# Recognition of a periplasmic copper-binding protein by an antibody Fv

The surface covered by this antibody Fv, on a periplasmic copper-binding protein from Pseudomonadota, consisted of an acidic loop and neighbouring β-strands bearing lysine, threonine and nonpolar side chains. The complexes were all modelled, so both structures and outcomes were predictions rather than measurements.

Target sequence: MVKGEVKKIDEPAGKITMKHGPIKNLDMDEDGMTMVFRVQDPAMLKQVKVGDKVQFQAERATAGITVTKIEKQK

Starting design: VH: QVQLVQSGAEVKKPGASVKVSCKAFGYGSTDRAIHWVRQAPGQGLEWVGWISRGGKQINYAQKFQGRVTMTRDTSISTAYMELSRLRSDDTAVYYCARPLEPDSEEFIWGQGTMVTVSS VL: DIQMTQSPSSVSASVGDRVTIACRASESIVNDLNWYQQRPGKAPQLLIYAASNLDSGVPSRFSGSGSGTDFTLTINSLQPEDFATYYCQQGYYVNWTFGGGTKLEIK

Backbone model:
Amino acid sequence: MVKGEVKKIDEPAGKITMKHGPIKNLDMDEDGMTMVFRVQDPAMLKQVKVGDKVQFQAERATAGITVTKIEKQK
Amino acid sequence: QVQLVQSGAEVKKPGASVKVSCKAFGYGSTDRAIHWVRQAPGQGLEWVGWISRGGKQINYAQKFQGRVTMTRDTSISTAYMELSRLRSDDTAVYYCARPLEPDSEEFIWGQGTMVTVSS
Amino acid sequence: DIQMTQSPSSVSASVGDRVTIACRASESIVNDLNWYQQRPGKAPQLLIYAASNLDSGVPSRFSGSGSGTDFTLTINSLQPEDFATYYCQQGYYVNWTFGGGTKLEIK
């Protein structure tokens, strides 16, 4: 699970922008990087809002880097 | 206080390559990402690319894709930008820049390296 | 890429004047907007980071404002040393983009 902060949500496009920590399975070593992710399931975007601290998993997919799991941090 | 010191000015012929270095002094135990920016004479600032703190992630501006290579050697706190197949419109001052502190939104800049491409 | 539109491209003003420079982003960058001053023959120097925060040592006559897509740099009580070119720059993504610059000429 990767730490992130939700910066922007684009529900029509199925995309979420997050400032995030390192993502080891994607070989990403930079901390505090802001990126746009696709979501695997559009329902994920209804679970979070801008400003939320989250934990997520992401993978490389044909359409781009895609969030496969996301949950708010306590 | 961290400082970025770049390699000296270079004069190159069209078709050659140039490699500019950027060394951090006063840097802590952890390296940071390095951005490269250039400025042709009388022109604005143009982003060339970026390399992550450990060198695992690299992004180039589309204009430079295929001609630029960014590397780093964290054991000597040094980043490099190599531009190949030089042409006269690559004549510019090349700057490196990095975050001032961990989690800082402030950036510090090197002094610049003049690269002149002429026949 | 995020396009940064800076205006005006140049301005002529007198010592003591108030000068305002605008910068517009093609999409929201929240507050991740920097302002730089570049004197002739020198590297760019950071003035304002995160839209409104003065960098260390920057005179208080400089101020920044805005969020989202519209940003402003203001110089109150213009001084002779403020003759320079000013650039806005988004840092929202690692792929930086810069405004076209504003050349400030002192009458």
């Amino acid at each position: 699970m990767v730490k992130g902060e939700v910066k922007k949500i684009d529900e029509p496009a199925g995309k979420i922008t997050m400032k995030h920590g390192p993502i080891k399975n994607l070989d990403m070593d930079e901390d505090g990087m802001t990126m746009v992710f696709r979501v695997q399931d559009p329902a994920m975007l209804k679970q979070v809002k801008v400003g939320d601290k989250v934990q997520f998993q992401a993978e490389r997919a044909t359409a781009g880097i895609t969030v496969t799991k996301i949950e708010k941090q306590k | 206080q961290v400082q970025l010191v770049q390699s000296g000015a270079e004069v190159k012929k069209p078709g050659a390559s140039v490699k500019v270095s950027c060394k951090a002094f006063g840097y802590g135990s952890t390296d940071r990402a390095i951005h490269w920016v250039r400025q042709a004479p009388g022109q604005g600032l143009e982003w060339v690319g970026w390399i992550s703190r450990g060198g695992k992630q690299i992004n180039y501006a589309q204009k430079f894709q295929g001609r630029v290579t960014m590397t780093r050697d964290t054991s000597i706190s040094t980043a490099y930008m190599e531009l190949s197949r030089l042409r006269s419109d690559d004549t510019a001052v090349y700057y490196c820049a990095r975050p001032l502190e961990p989690d800082s939104e402030e950036f510090i800049w090197g002094q610049g390296t003049m690269v002149t491409v002429s026949s | 890429d995020i396009q940064m539109t800076q205006s005006p491209s140049s301005v002529s003003a007198s010592v003591g004047d108030r000068v305002t420079i605008a910068c517009r982003a093609s999409e929201s960058i929240v507050n991740d907007l920097n302002w730089y001053q570049q004197r002739p023959g020198k590297a760019p120097q950071l003035l304002i980071y995160a839209a409104s925060n003065l960098d260390s040592g920057v005179p208080s006559r400089f101020s920044g404002s805005g969020s989202g897509t519209d940003f402003t740099l203001t110089i109150n009580s213009l001084q002779p040393e403020d003759f320079a070119t000013y650039y806005c720059q988004q840092g929202y993504y690692v792929n930086w983009t810069f405004g076209g610059g504003t050349k400030l000429e002192i009458k």

Binder residues are marked HC (heavy chain) or LC (light chain) and numbered sequentially along each chain. Unmarked residues belong to the target. Each mutant was compared with the parent, the best design up to that point.

1. HC Ala33→Gly was predicted to be helpful. The alanine, in CDR-H1, had only grazed target Glu30, whereas glycine hydrogen-bonded to it through the backbone. HC Arg32 gained a salt bridge to Glu30 and a hydrogen bond to the Asp31 backbone, and HC Asp103 no longer lay near the like charge of Asp31. Removing the methyl group probably let the acidic loop settle closer. The change was kept.

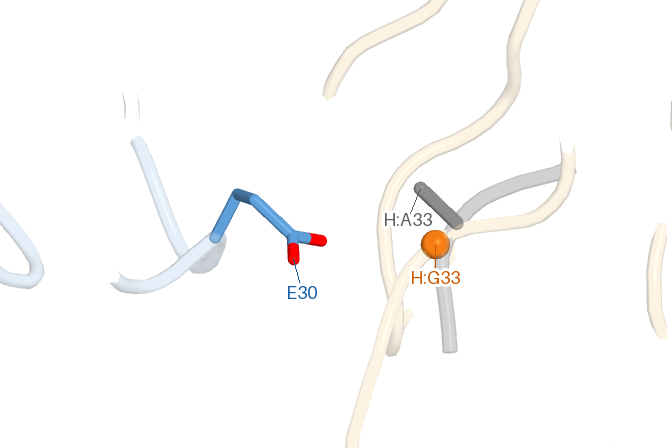
HC Ala33→Gly beside target Glu30, with the old side chain in gray, the new in orange and the target in blue. Each close-up shows one of several predicted models, with close polar atoms joined by dashes; the description keeps to bonds found in a majority of the models.

2. HC Asp103→Tyr + LC Tyr92→Leu ranked better than the parent. In CDR-H3, where aspartate had lacked a steady partner, tyrosine lay against Lys19, His20, Asp31 and Gly32. It hydrogen-bonded to Asp31, to the Gly21 backbone and, through its own backbone, to Lys19. In CDR-L3, leucine retained the packing and backbone hydrogen bond at Thr34 but gave up Lys7, Lys8 and Thr17. LC Val30 and LC Tyr93 picked up Lys8 and Thr17, respectively. Both changes were carried forward, their separate contributions unresolved.

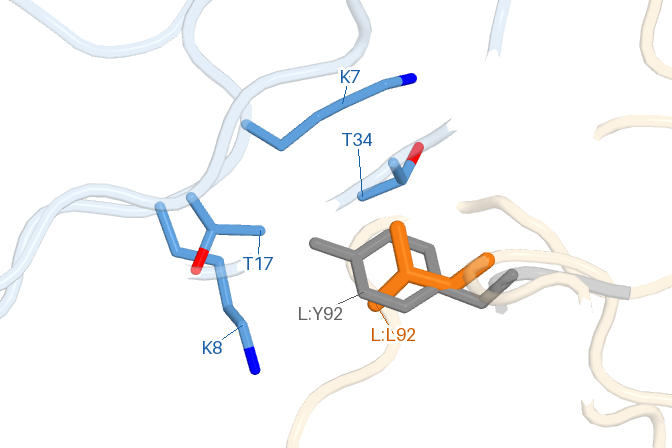
LC Tyr92→Leu with target Lys7, Lys8, Thr17 and Thr34.

3. For HC Glu105→Asn + HC Phe107→Tyr, the predicted effect was positive. The glutamate had formed salt bridges with Lys7 and Lys19, while asparagine merely brushed Lys19. Neither ring at HC 107 touched the target consistently. HC Tyr103 gained a hydrogen bond to the His20 backbone, but the contacts did not readily explain the improvement. Both CDR-H3 changes entered the parent.

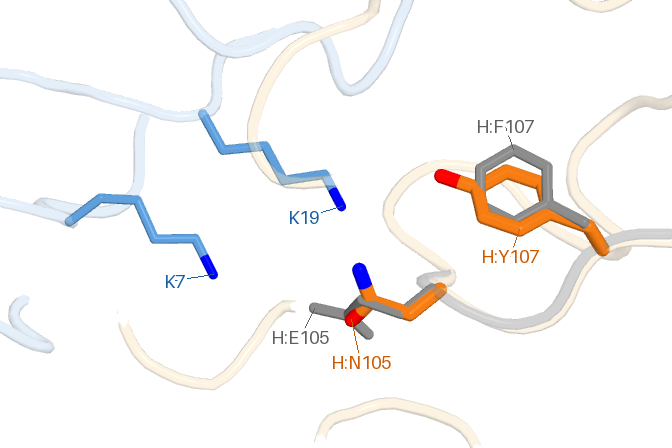
HC Glu105→Asn + HC Phe107→Tyr with target Lys7 and Lys19.

4. HC Gly54→Leu + HC Tyr103→Asp ranked about level with the parent. Leucine preserved the backbone hydrogen bond from CDR-H2 to Asp29 and added packing there. Aspartate kept only the backbone hydrogen bond to Lys19 out of the tyrosine's broad network. Either the changes offset each other or that network mattered less than its size suggested. Neither was adopted.

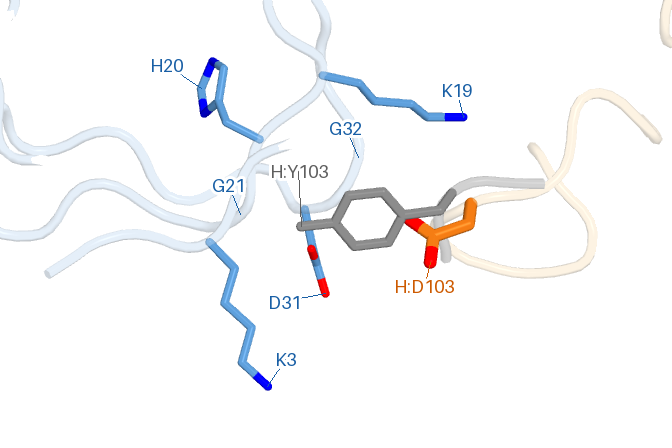
HC Tyr103→Asp among target Lys3, Lys19, His20, Gly21, Asp31 and Gly32.

5. HC Gly55→Gln was predicted to be harmless, though without benefit. Both residues scarcely reached Asp29, suggesting that this CDR-H2 position had room for a side chain but little for it to engage. HC Tyr103 lost its hydrogen bond to the His20 backbone at no evident cost. The parent was retained.

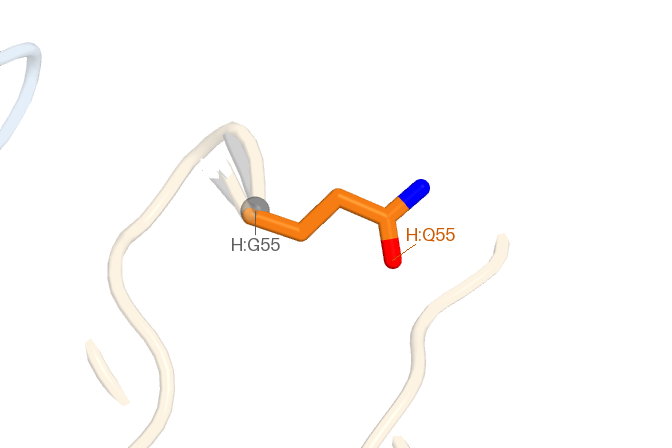
HC Gly55→Gln, with no target residue near enough to be drawn.

6. HC Trp50→Asn + LC Val30→Gln was predicted to weaken binding greatly. The CDR-H2 tryptophan had rested against Glu30 and Met33, and asparagine made only glancing contact with Met33. In CDR-L1, glutamine exchanged valine's packing against Lys7 and Lys8 for a hydrogen bond to Lys7 and contact with target Val50. LC Tyr93 also lost Val36. Removal of the broad indole surface was a plausible cause, although neither change was tested alone. The pair was discarded.

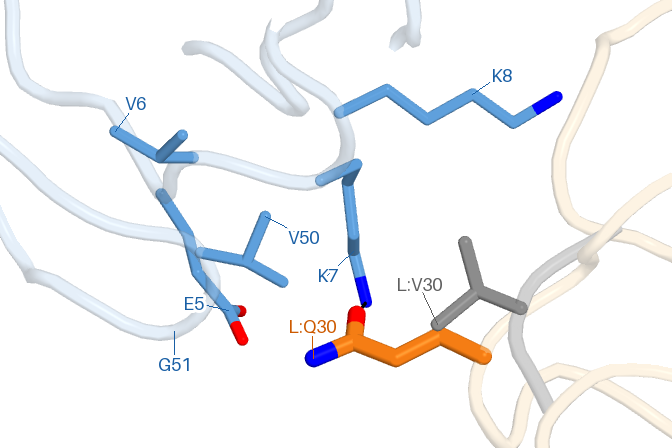
LC Val30→Gln near target Lys7, Lys8, Val50 and their neighbours.

7. HC Gly54→Asn + HC Tyr103→Asp was far inferior by the score and was dropped. Aspartate again kept only its backbone hydrogen bond to Lys19. Asparagine retained the backbone bond to Asp29 and added packing and another hydrogen bond, but HC Lys56 lost its packing against Asp27 and Asp29. Since mutant 4 differed only in having leucine at HC 54, the penalty in this background traced to asparagine. Bulk alone was an unlikely reason, and the amide may instead have disturbed the fit around Asp29.

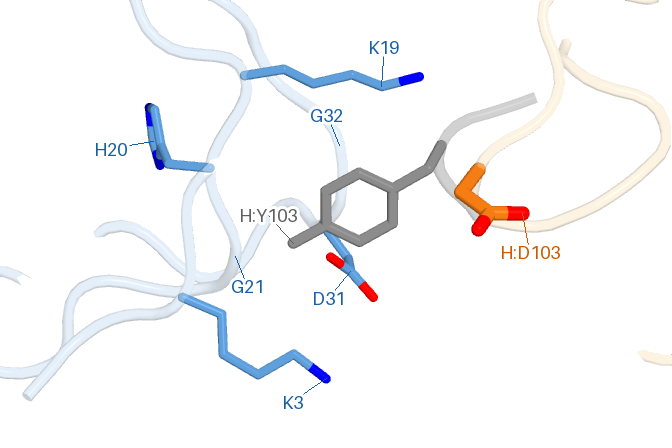
HC Tyr103→Asp with target Lys3, Lys19 to Gly21, Asp31 and Gly32.

8. LC Tyr93→Gln was predicted to be very harmful. The CDR-L3 tyrosine had covered Thr17, Thr34 and Val36, whereas glutamine found no lasting contact, and neighbouring LC Val94 lost Met33. The methyl groups of threonine and valine offer a largely nonpolar platform, which probably suited a flat ring much better than a flexible amide. The tyrosine stayed.

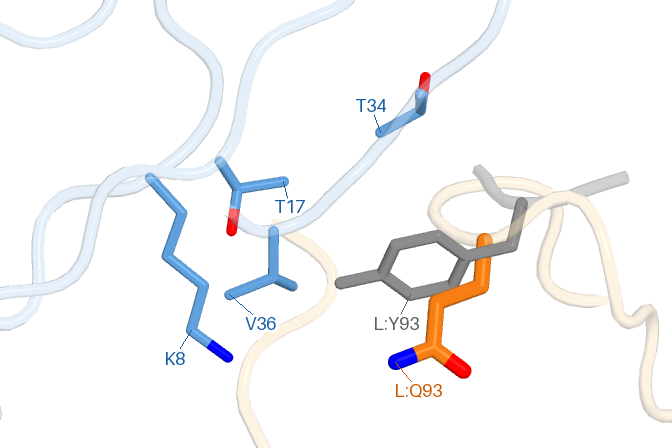
LC Tyr93→Gln beside target Lys8, Thr17, Thr34 and Val36.

9. HC Arg53→Tyr + LC Asp32→Leu ranked far worse. In CDR-H2, tyrosine maintained the packing at Asp29 and the backbone hydrogen bond to Glu30 but no longer lay against Glu30. In CDR-L1, leucine abolished the salt bridge to Lys7 and made no steady contact in its place. Each change removed a charge complementary to the nearby target surface, so either could have contributed. Neither was kept.

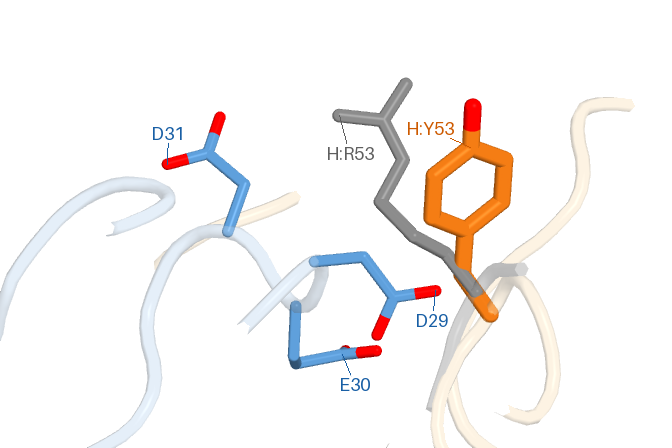
HC Arg53→Tyr facing target Asp29, Glu30 and Asp31.

10. The predicted effect of HC Gly33→Lys + HC Gly54→Ser was strongly negative. Both glycines had hydrogen-bonded to the acidic loop through their backbones, and both bonds disappeared. Lysine instead leaned on Glu30 and bonded to the Gly32 backbone, while the serine side chain bonded to Asp29. HC Ser52 lost its hydrogen bond to Asp29, HC Lys56 its packing there, and HC Tyr103 its bond to His20. The new side chains may have displaced the loop despite lysine's favourable charge. The parent stood.

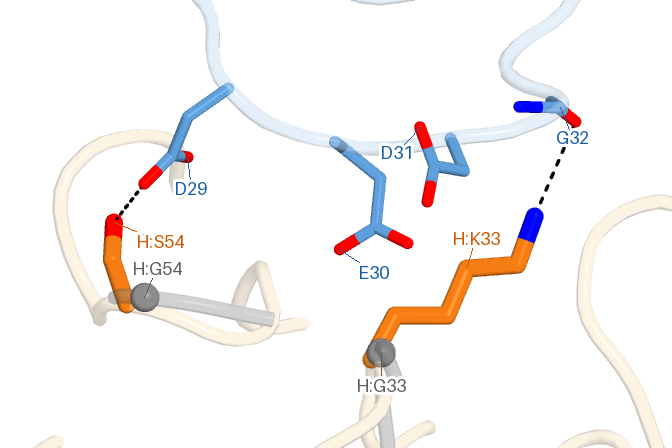
HC Gly33→Lys + HC Gly54→Ser along target Asp29 to Gly32.

11. HC Tyr103→Val + LC Val30→Asn was predicted to weaken binding markedly and was set aside. Valine at HC 103 hardly reached Lys19, losing the tyrosine's network and even the backbone hydrogen bond that aspartate had preserved. Asparagine replaced the packing against Lys7 and Lys8 with a hydrogen bond to the Lys7 backbone. As in mutant 6, a polar residue at LC 30 accompanied a large decline, but a second change obscured its share.

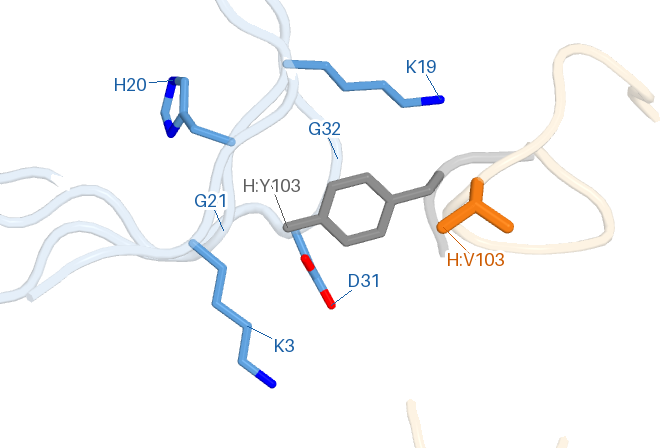
HC Tyr103→Val among target Lys3, Lys19, His20, Gly21, Asp31 and Gly32.

12. HC Gln57→Met + LC Val30→Asp ranked much worse and was rejected. The mutant could not be placed reliably on the target, leaving its contacts unknown. In the parent, the CDR-H2 glutamine touched Met28 and hydrogen-bonded to the backbone of Asp29 and Glu30, a role for which methionine lacks the amide. Aspartate, though opposite in charge to Lys7 and Lys8, lacked the nonpolar surface that valine had set against them.

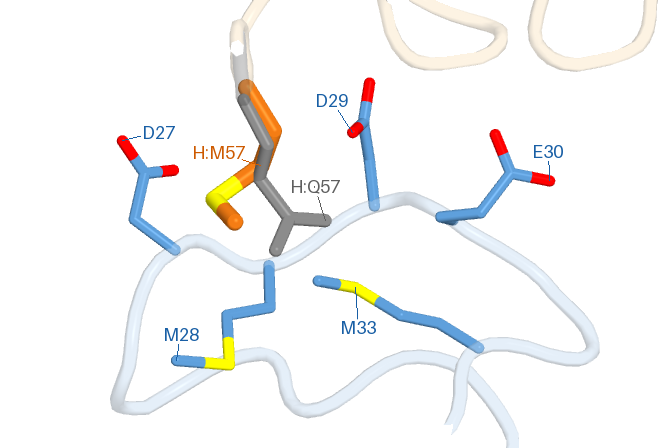
HC Gln57→Met, laid onto the parent's pose, with target Asp27 to Glu30 and Met33.

13. By the score, HC Tyr103→His + LC Tyr93→Leu was far inferior. Histidine kept the hydrogen bonds to Lys19 and Asp31 and much of the packing, but lost Lys3, His20 and Gly21. Leucine reached only Thr34, leaving Thr17 and Val36. Together with mutant 8, this suggested that LC 93 needed the breadth of a ring as well as nonpolar character, although histidine could have shared the responsibility. Neither change was retained.

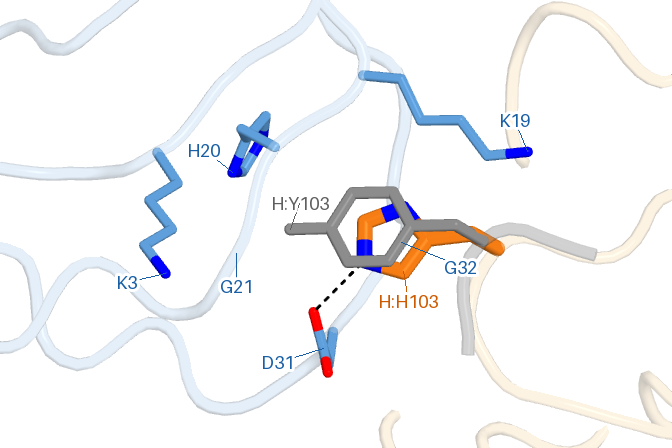
HC Tyr103→His with target Lys3, Lys19 to Gly21, Asp31 and Gly32.

14. HC Arg53→Tyr + HC Gln57→Phe was predicted to be severely harmful. No dependable arrangement of the complex emerged, so any explanation rested on the parent. There, arginine supplied positive charge beside Asp29 and Glu30, and glutamine bonded to their backbone. Two aromatic rings were presumably poor substitutes against so polar a loop. The parent was unchanged.

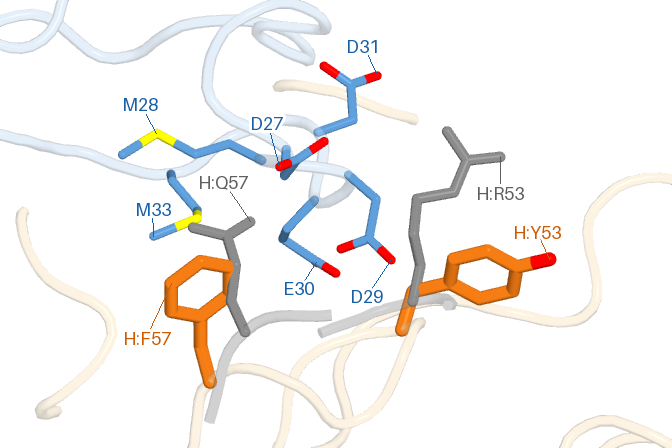
HC Arg53→Tyr + HC Gln57→Phe with target Asp27 to Asp31 and Met33.

15. HC Tyr103→Asp, made alone, was predicted to be roughly neutral. Aspartate retained the backbone hydrogen bond and packing at Lys19, lost the other contacts and sat near the like charge of Asp31. The ring was therefore dispensable in this parent, which its many contacts would not have suggested. The backbone bond to Lys19 may have mattered more. With no gain, the change was not adopted.

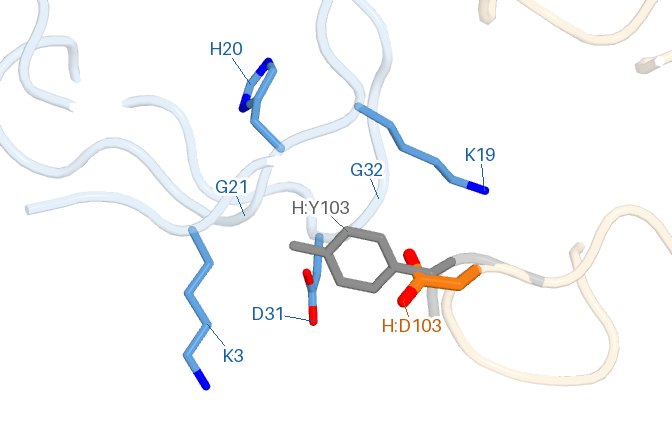
HC Tyr103→Asp beside target Lys3, Lys19, His20, Gly21, Asp31 and Gly32.

16. HC Ser104→Ala + LC Tyr93→Ala ranked far worse and was discarded. The modelled complex was too uncertain for contacts to be assigned. The CDR-H3 serine had only skimmed Lys19, whereas the tyrosine had spanned Thr17, Thr34 and Val36. In view of mutant 8, loss of the ring was the likelier cause, though an effect of the serine change could not be excluded.

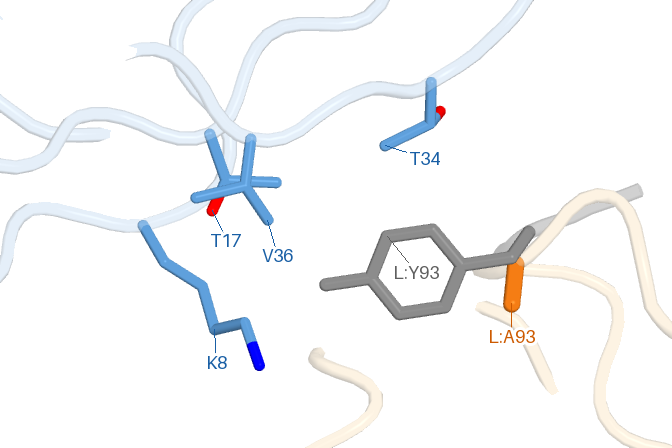
LC Tyr93→Ala, laid onto the parent's pose, with target Lys8, Thr17, Thr34 and Val36.

The best design overall was mutant 3, which carried HC Ala33→Gly + HC Asp103→Tyr + HC Glu105→Asn + HC Phe107→Tyr + LC Tyr92→Leu. It ranked far better than the starting design, and its interface was predicted with confidence.

Final design: VH: QVQLVQSGAEVKKPGASVKVSCKAFGYGSTDRGIHWVRQAPGQGLEWVGWISRGGKQINYAQKFQGRVTMTRDTSISTAYMELSRLRSDDTAVYYCARPLEPYSNEYIWGQGTMVTVSS VL: DIQMTQSPSSVSASVGDRVTIACRASESIVNDLNWYQQRPGKAPQLLIYAASNLDSGVPSRFSGSGSGTDFTLTINSLQPEDFATYYCQQGLYVNWTFGGGTKLEIK

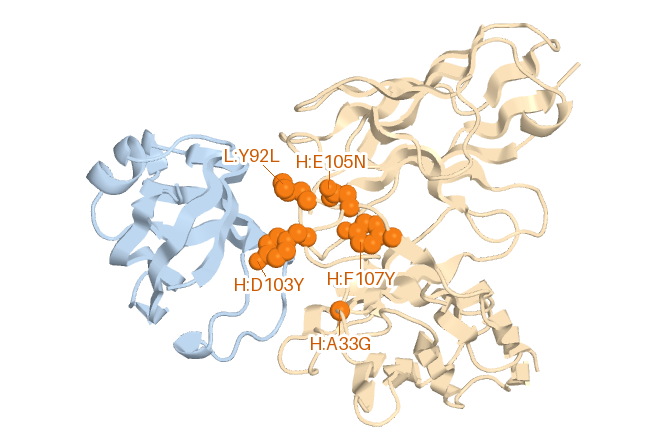
The final complex, with the target in pale blue, the binder in pale orange and the side chains that differ from the start as orange spheres.

At the acidic loop, the predictions favoured a close, hydrogen-bonded fit, most clearly through glycine at HC 33. HC Ser52, HC Gly54 and HC Gln57 supplied further hydrogen bonds, HC Arg53 and HC Lys56 positive charge, and HC Trp50 a broad surface against Glu30 and Met33. On the strands, they favoured tyrosine at LC 93 over Thr17, Thr34 and Val36, flanked by nonpolar LC Leu92 and LC Val94. Target Lys7 and Lys8 were met by LC Val30 and the acidic LC Glu27 and LC Asp32. Among these positions, only HC 33 and LC 93 were changed singly, so the other preferences rested on paired changes or contacts alone.

HC 55 tolerated glutamine, and HC 103 accepted tyrosine or aspartate, both bonding to Lys19 through the backbone. The predictions argued against removing the ring at LC 93 or placing asparagine at HC 54. Less certainly, they disfavoured lysine at HC 33, a small residue at HC 50, nonpolar residues at HC 57, polar ones at LC 30, and loss of charge at HC 53 or LC 32.